The target was a bacterial DUF4298 domain-containing protein, with the sequence: MKRLERIARYEQILDRAEAVARQAEEALEAYDAVQAELKELEKYYTSREWKADFDADAAGKLPADLKRGVLSEDGIDSVLERFRDLKERLG

The starting design was an 88-residue minibinder: MEELLRFIEEYVARELGPYTEEEFREFLRENPEELDFWEEILEWFAEELRRMIRVQGISDDFFQRAMLLRLYIVAFLWIVRRVKKELQ

In silico complex, binder last:
């Protein structure tokens, strides 16, 4: 009875640890996969194309329902900062 | 506006240019009395540059100079804030 309860307890802990490990591995793969796209995003942010798109938005030339967070400096700035924070945490 | 951009460029090149990011981080750890000054001035520079990049009709060259400088400054500002957090 006591032995079986002990085994069940540690088996439950092992199962939770394995599940968390899989989730972390999947997140790290996605983190690695997005790095090239982040470089592309930063290049766009510093490009004359971004400035032209920003100016077009400021001039009211874009559809009102277009999602355009990329034209806000806060949007791109925030994502770049979040990935700098993540990189620091991952060492 | 060109005068302010040149001032910030020259100030940053003189005062931050000698450092890698890691060297600047170590300098701040060793000189924590510098943290509030650097946070304040780098925040001010980043905001002024943000205003410049939003101006209609600026040349492509002016835009790229201001934006690249702003991203450089934001990287150093992140370091200041990181060290402040470490020392809390």
């Amino acid at each position: 009875m006591k032995r079986l309860e002990r085994i069940a307890r540690y088996e439950q802990i092992l199962d939770r640890a394995e599940a968390v490990a899989r989730q972390a591995e999947e997140a790290l793969e996605a983190y690695d996969a997005v790095q090239a796209e982040l470089k592309e995003l930063e290049k766009y942010y510093t490009s004359r194309e971004w400035k032209a798109d920003f100016d077009a938005d400021a001039a009211g030339k874009l559809p009102a329902d277009l999602k355009r967070g990329v034209l806000s400096e806060d949007g791109i700035d925030s994502v770049l900062e979040r990935f700098r924070d993540l990189k620091e945490r991952l060492g | 506006m060109e005068e302010l951009l040149r001032f910030i460029e020259e100030y940053v090149a003189r005062e931050l240019g000698p450092y890698t990011e890691e060297e600047f981080r170590e300098f701040l750890r060793e000189n924590p009395e510098e943290l509030d000054f650097w946070e304040e001035i780098l925040e001010w520079f980043a905001e002024e540059l943000r205003r410049m990049i939003r101006v209609q009709g600026i040349s492509d060259d002016f835009f790229q100079r201001a934006m690249l400088l702003r991203l450089y400054i934001v990287a150093f500002l992140w370091i200041v804030r990181r060290v402040k957090k470490e020392l809390q």

The site was largely helical. One side comprised target residues Y45 to A58, including W50, K51 and F54; the other was an acidic stretch containing E73, D74, D77, E81, D85 and E88, interrupted by R84. The binder's helix 4 spanned both, while helix 3 and the following loop lay near target K51 and E73, and helix 2 formed salt bridges with target R84 and E88.

All structures and binding outcomes were predicted rather than measured. Each design carried one replacement in the baseline, the best binder up to that point, and was compared with it.

The binder bearing F to L at position 63 was predicted to engage the target less tightly than the starting baseline. On helix 4, the phenylalanine had rested against target T46, S47, W50 and K51, whereas leucine reached only W50 and K51. The smaller side chain probably filled this space less well, and F63 was retained.

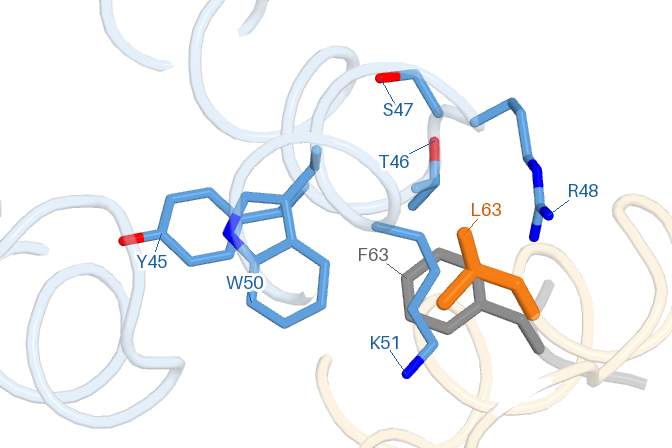
F to L at binder position 63, with the old side chain in gray, the new one in orange and target residues, including T46, S47, W50 and K51, in blue. Throughout, dashed lines are the polar contacts of just the one model drawn; the text counts only contacts that most of the models share.

Taken on its own, Q to V at position 56 appeared neutral for predicted binding. This loop glutamine had hydrogen-bonded to target D55, while valine only grazed D55 and K51. The bond seemed to contribute little, and the baseline stood.

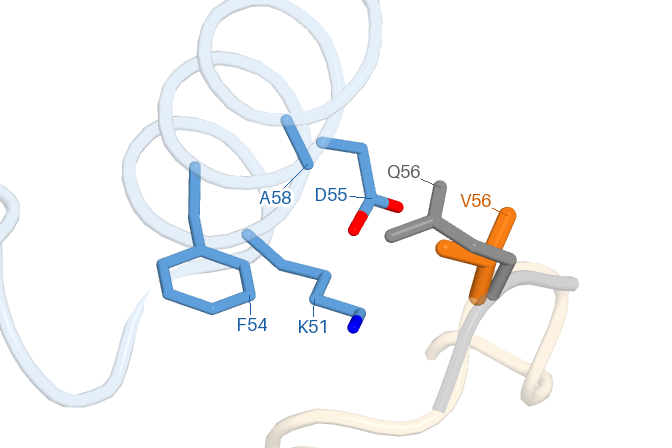
Q to V at binder position 56, near target K51 and D55.

Incorporating R to K at position 54 was not expected to alter affinity appreciably. Lysine preserved this helix 3 residue's contact with target F54 and its salt bridge to E73, losing only the packing against E73. One long cation apparently stood in for another, and the baseline kept arginine.

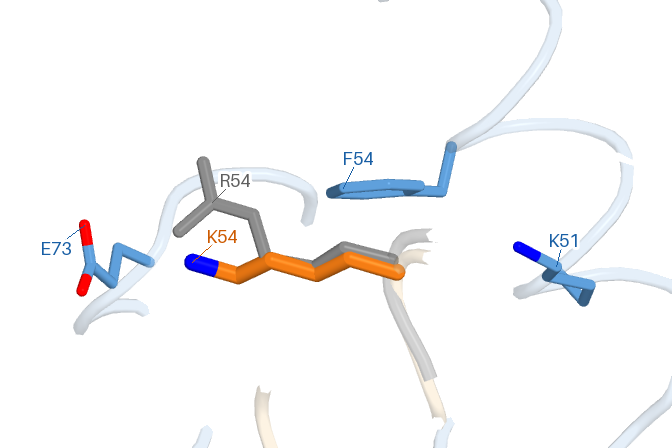
R to K at binder position 54, with target F54 and E73.

In the model, M to Q at position 67 was likely beneficial for binding relative to the baseline. Methionine on helix 4 had lain against target Y45, T46 and W50. Glutamine kept the T46 contact and hydrogen-bonded to the backbone of Y45, while binder R70 gained its own hydrogen bond to that tyrosine. An amide of similar length may have satisfied polar groups that methionine could only cover. This design became the baseline.

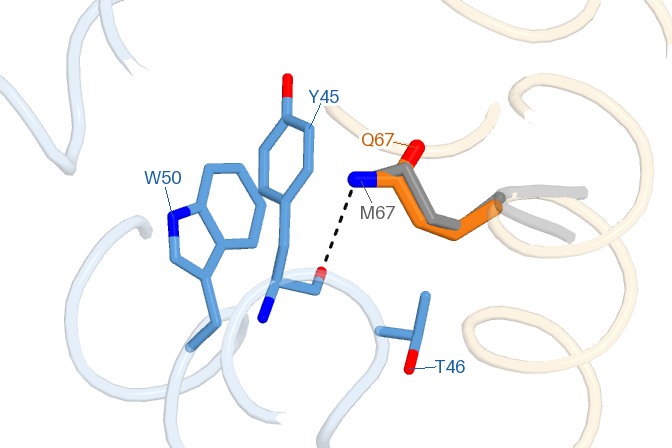
M to Q at binder position 67, with target Y45, T46 and W50.

The variant with R to Q at position 25 underperformed the baseline in predicted binding. Arginine had reached from helix 2 to form a salt bridge with target E88, but the shorter, uncharged glutamine found no lasting partner. Loss of that charge pair was the likely cause, and R25 stayed.

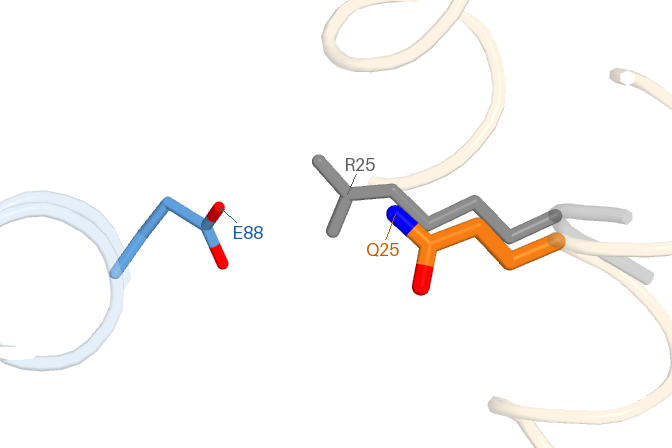
R to Q at binder position 25, with target E88.

Per the model, D to F at position 60 probably enhanced recognition of the target. Aspartate, early in helix 4, had touched target R48 without forming a salt bridge. Phenylalanine lay against both R48 and S47, taking over the S47 contact from binder F63. A broad ring apparently suited this surface better than a small carboxylate, and F60 joined Q67 in the baseline.

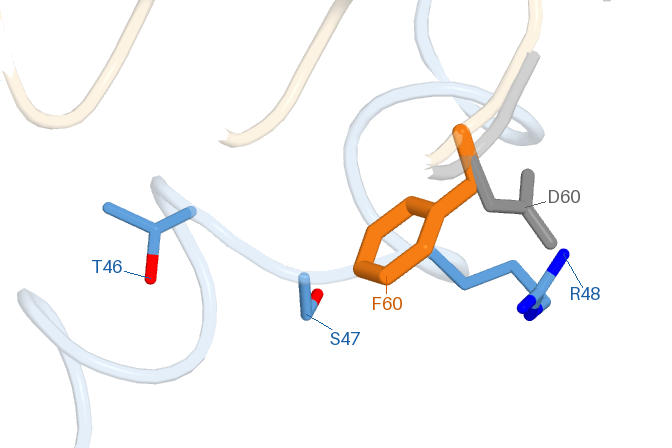
D to F at binder position 60, beside target S47 and R48.

With W to N at position 78, the binder was predicted to engage the target far less tightly than the baseline did. The helix 4 tryptophan had packed against target R84 and E88 and hydrogen-bonded to D85; asparagine touched only E81. An indole can cover the aliphatic stems of charged residues while donating a hydrogen bond, and a new salt bridge from binder R82 to target D85 seemingly could not compensate for its loss. The replacement was discarded.

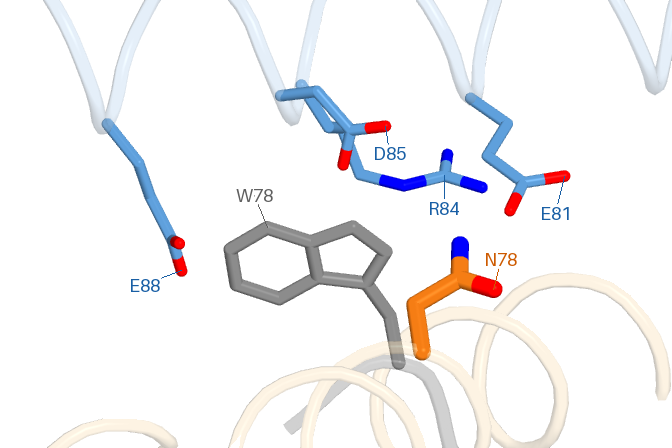
W to N at binder position 78, with target E81, R84, D85 and E88.

By itself, Q to V at position 67 appeared to disfavor binding in the model. Valine made contact with target Y45 and T46, but the hydrogen bond to the Y45 backbone disappeared, as did the one from binder R70 to Y45. Glutamine was kept, and its advantage over both methionine and valine suggested that these polar links mattered more than nonpolar contact.

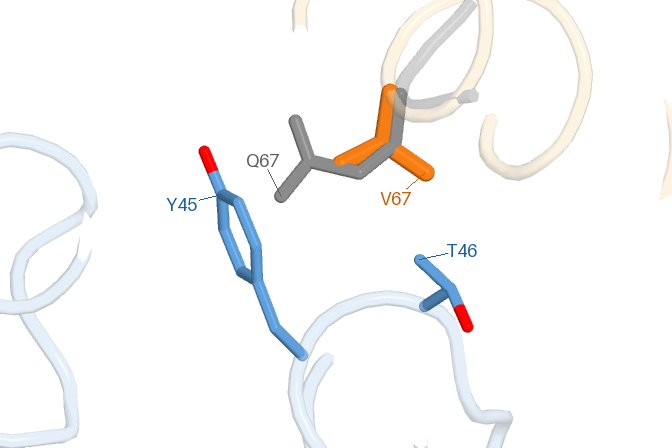
Q to V at binder position 67, beside target Y45 and T46.

Introducing R to Y at position 54 left computed affinity about the same, and the baseline was unchanged. Tyrosine still leaned on target F54 but gave up the salt bridge to E73. Since arginine, lysine and tyrosine all touched F54 and fared alike, the positive charge seemed dispensable.

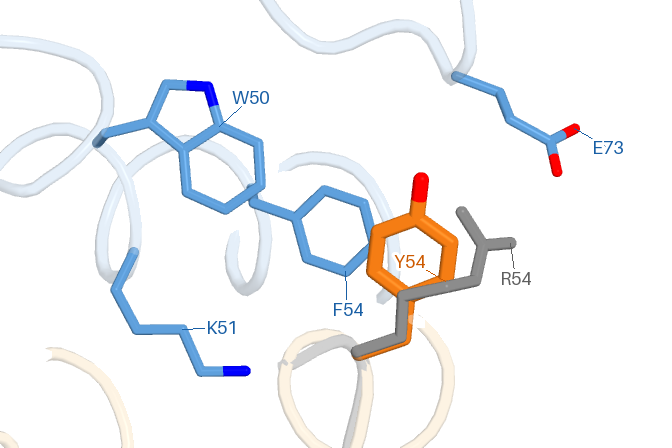
R to Y at binder position 54, with target W50, F54 and E73.

Relative to the baseline, Q to A at position 56 was likely neutral for predicted binding. In this baseline the glutamine only skimmed target D55 and A58, and alanine was similarly marginal beside K51 and D55. There was apparently little to lose, and alanine was not adopted.

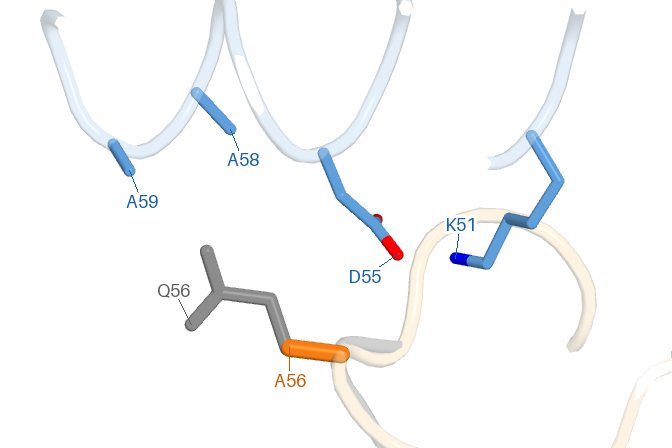
Q to A at binder position 56, near target K51, D55 and A58.

Modelled binding of the variant with E to R at position 86 paralleled the baseline. The replacement removed a negative charge on helix 4 that had sat close to target E88, but arginine scarcely reached that residue. Any repulsion relieved was probably weak, and binder E86 remained.

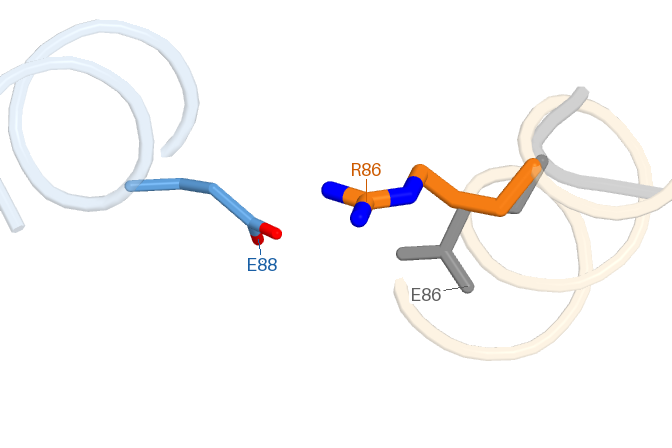
E to R at binder position 86, near target E88.

According to the prediction, I to R at position 53 probably impaired recognition of the target. This helix 3 residue kept its backbone hydrogen bond to target K51, and arginine added a hydrogen bond to Y45, packing against W50, and both a salt bridge to E73 and a bond to its backbone. However, binder R70 lost its bond to target Y45, and binder R54 its packing against E73. Displacing these interactions, or partly burying a charge, may have cost more than the new contacts returned. Isoleucine was retained.

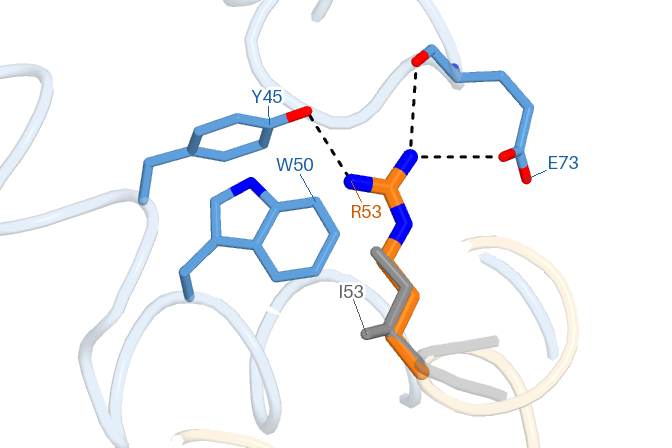
I to R at binder position 53, with target Y45, W50 and E73.

The binder carrying R to H at position 50 was expected to engage the target about as tightly as the baseline, which stayed in place. From helix 3, arginine had formed salt bridges with target E73 and D74 and a hydrogen bond to the E73 backbone. Histidine merely rested against E73, and binder R54 no longer packed there. The contacts did not explain why these losses were tolerated.

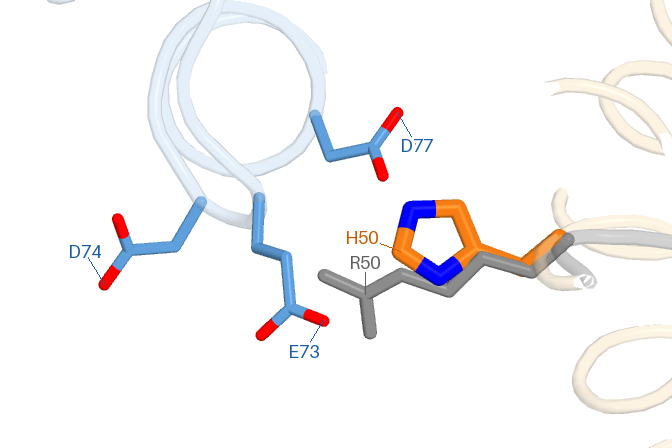
R to H at binder position 50, with target E73, D74 and D77.

In isolation, R to Y at position 70 appeared to weaken predicted binding. The helix 4 arginine had linked the two sides of the site through a hydrogen bond to target Y45 and a salt bridge to D77. Tyrosine touched and hydrogen-bonded to D77, but offered neither the charge nor the bond to Y45. Added packing by binder Q67 and L71 apparently fell short of making up the difference, and R70 was kept.

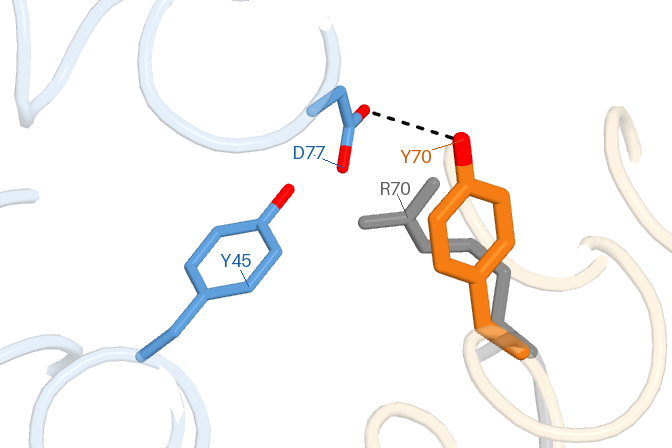
R to Y at binder position 70, with target Y45 and D77.

Incorporating F to L at position 63, now alongside binder F60 and Q67, was predicted to reduce affinity greatly. Leucine again held target W50 and K51 but lost T46. Although F60 and Q67 gained contacts, target K51 lost both its hydrogen bond from the binder I53 backbone and its packing with binder I58. This wider disturbance may explain the larger penalty, and suggested that the ring helped to seat its neighbours. The baseline kept phenylalanine.

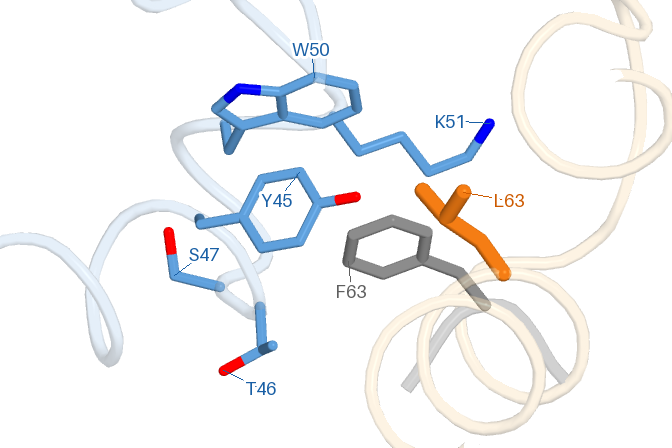
F to L at binder position 63, with target T46, W50 and K51.

Q to R at position 56 was computed to be roughly neutral for binding relative to the baseline. Arginine exchanged faint contacts with target D55 and A58 for a place near the like-charged K61. A flexible side chain at the rim could plausibly tolerate that proximity, and the replacement was not carried forward.

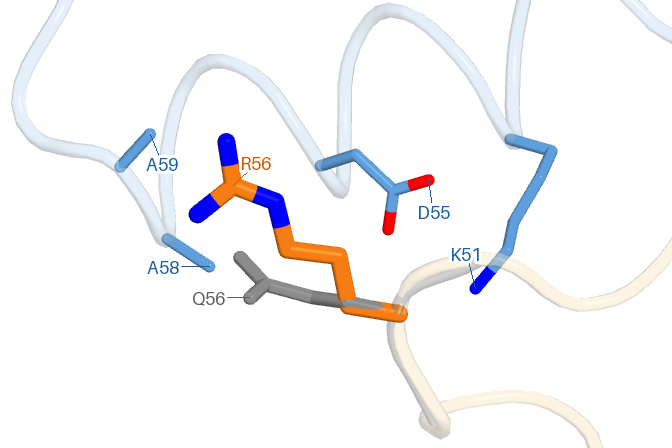
Q to R at binder position 56, near target D55, A58 and A59.

The variant with R to W at position 82 roughly matched the baseline in predicted binding and did not displace it. Tryptophan on helix 4 maintained contact with target E88 without the salt bridge, while binder Q56 gained a hydrogen bond to the target D55 backbone. Either packing sufficed here or the gain offset the loss.

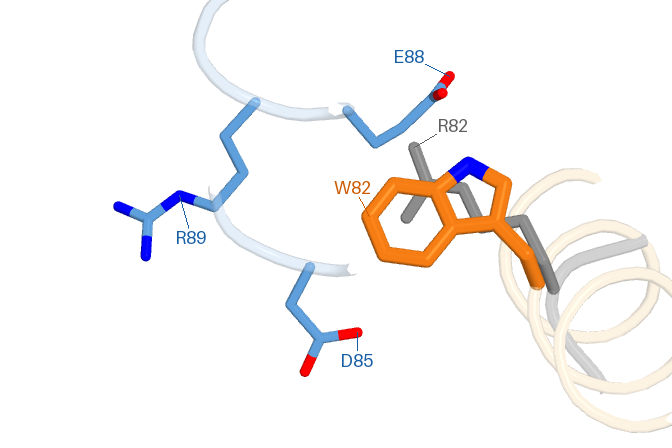
R to W at binder position 82, with target D85, E88 and R89.

The best design overall combined M to Q at position 67 with D to F at position 60. It was predicted to bind far better than the starting design, with a confidently modelled interface, and had the sequence: MEELLRFIEEYVARELGPYTEEEFREFLRENPEELDFWEEILEWFAEELRRMIRVQGISFDFFQRAQLLRLYIVAFLWIVRRVKKELQ

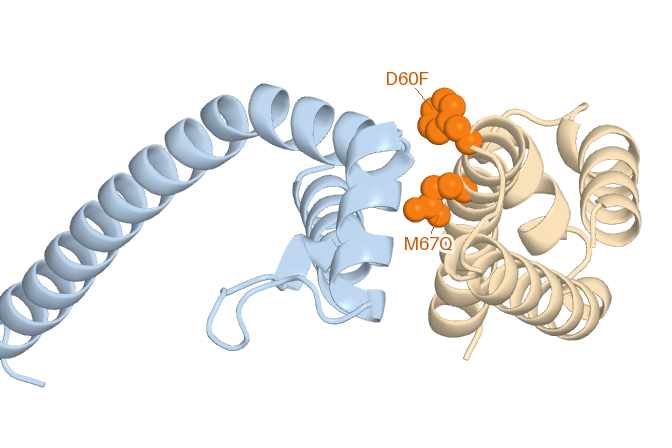
The final complex, with the target in pale blue, the binder in pale orange and the replaced binder side chains, F60 and Q67, as orange spheres.

Overall, the predictions favored an interface carried mainly by binder helix 4. They preferred aromatic rings at positions 60 and 63 against the target segment from T46 to K51, and tryptophan at 78 across target R84, D85 and E88. Between these, they favored glutamine at 67 to bond with the target Y45 backbone and arginine at 70 to join Y45 to D77, supported from helix 2 by arginine at 25 paired with target E88.

The predictions argued against smaller side chains at binder positions 63 and 78, nonpolar ones at 67, loss of positive charge at 25 or 70, and arginine in place of isoleucine at 53, despite its additional contacts. Positions 50, 54, 56, 82 and 86 tolerated the replacements tried without gaining from them, so even on this acidic surface, only some salt bridges appeared necessary to maintain predicted affinity.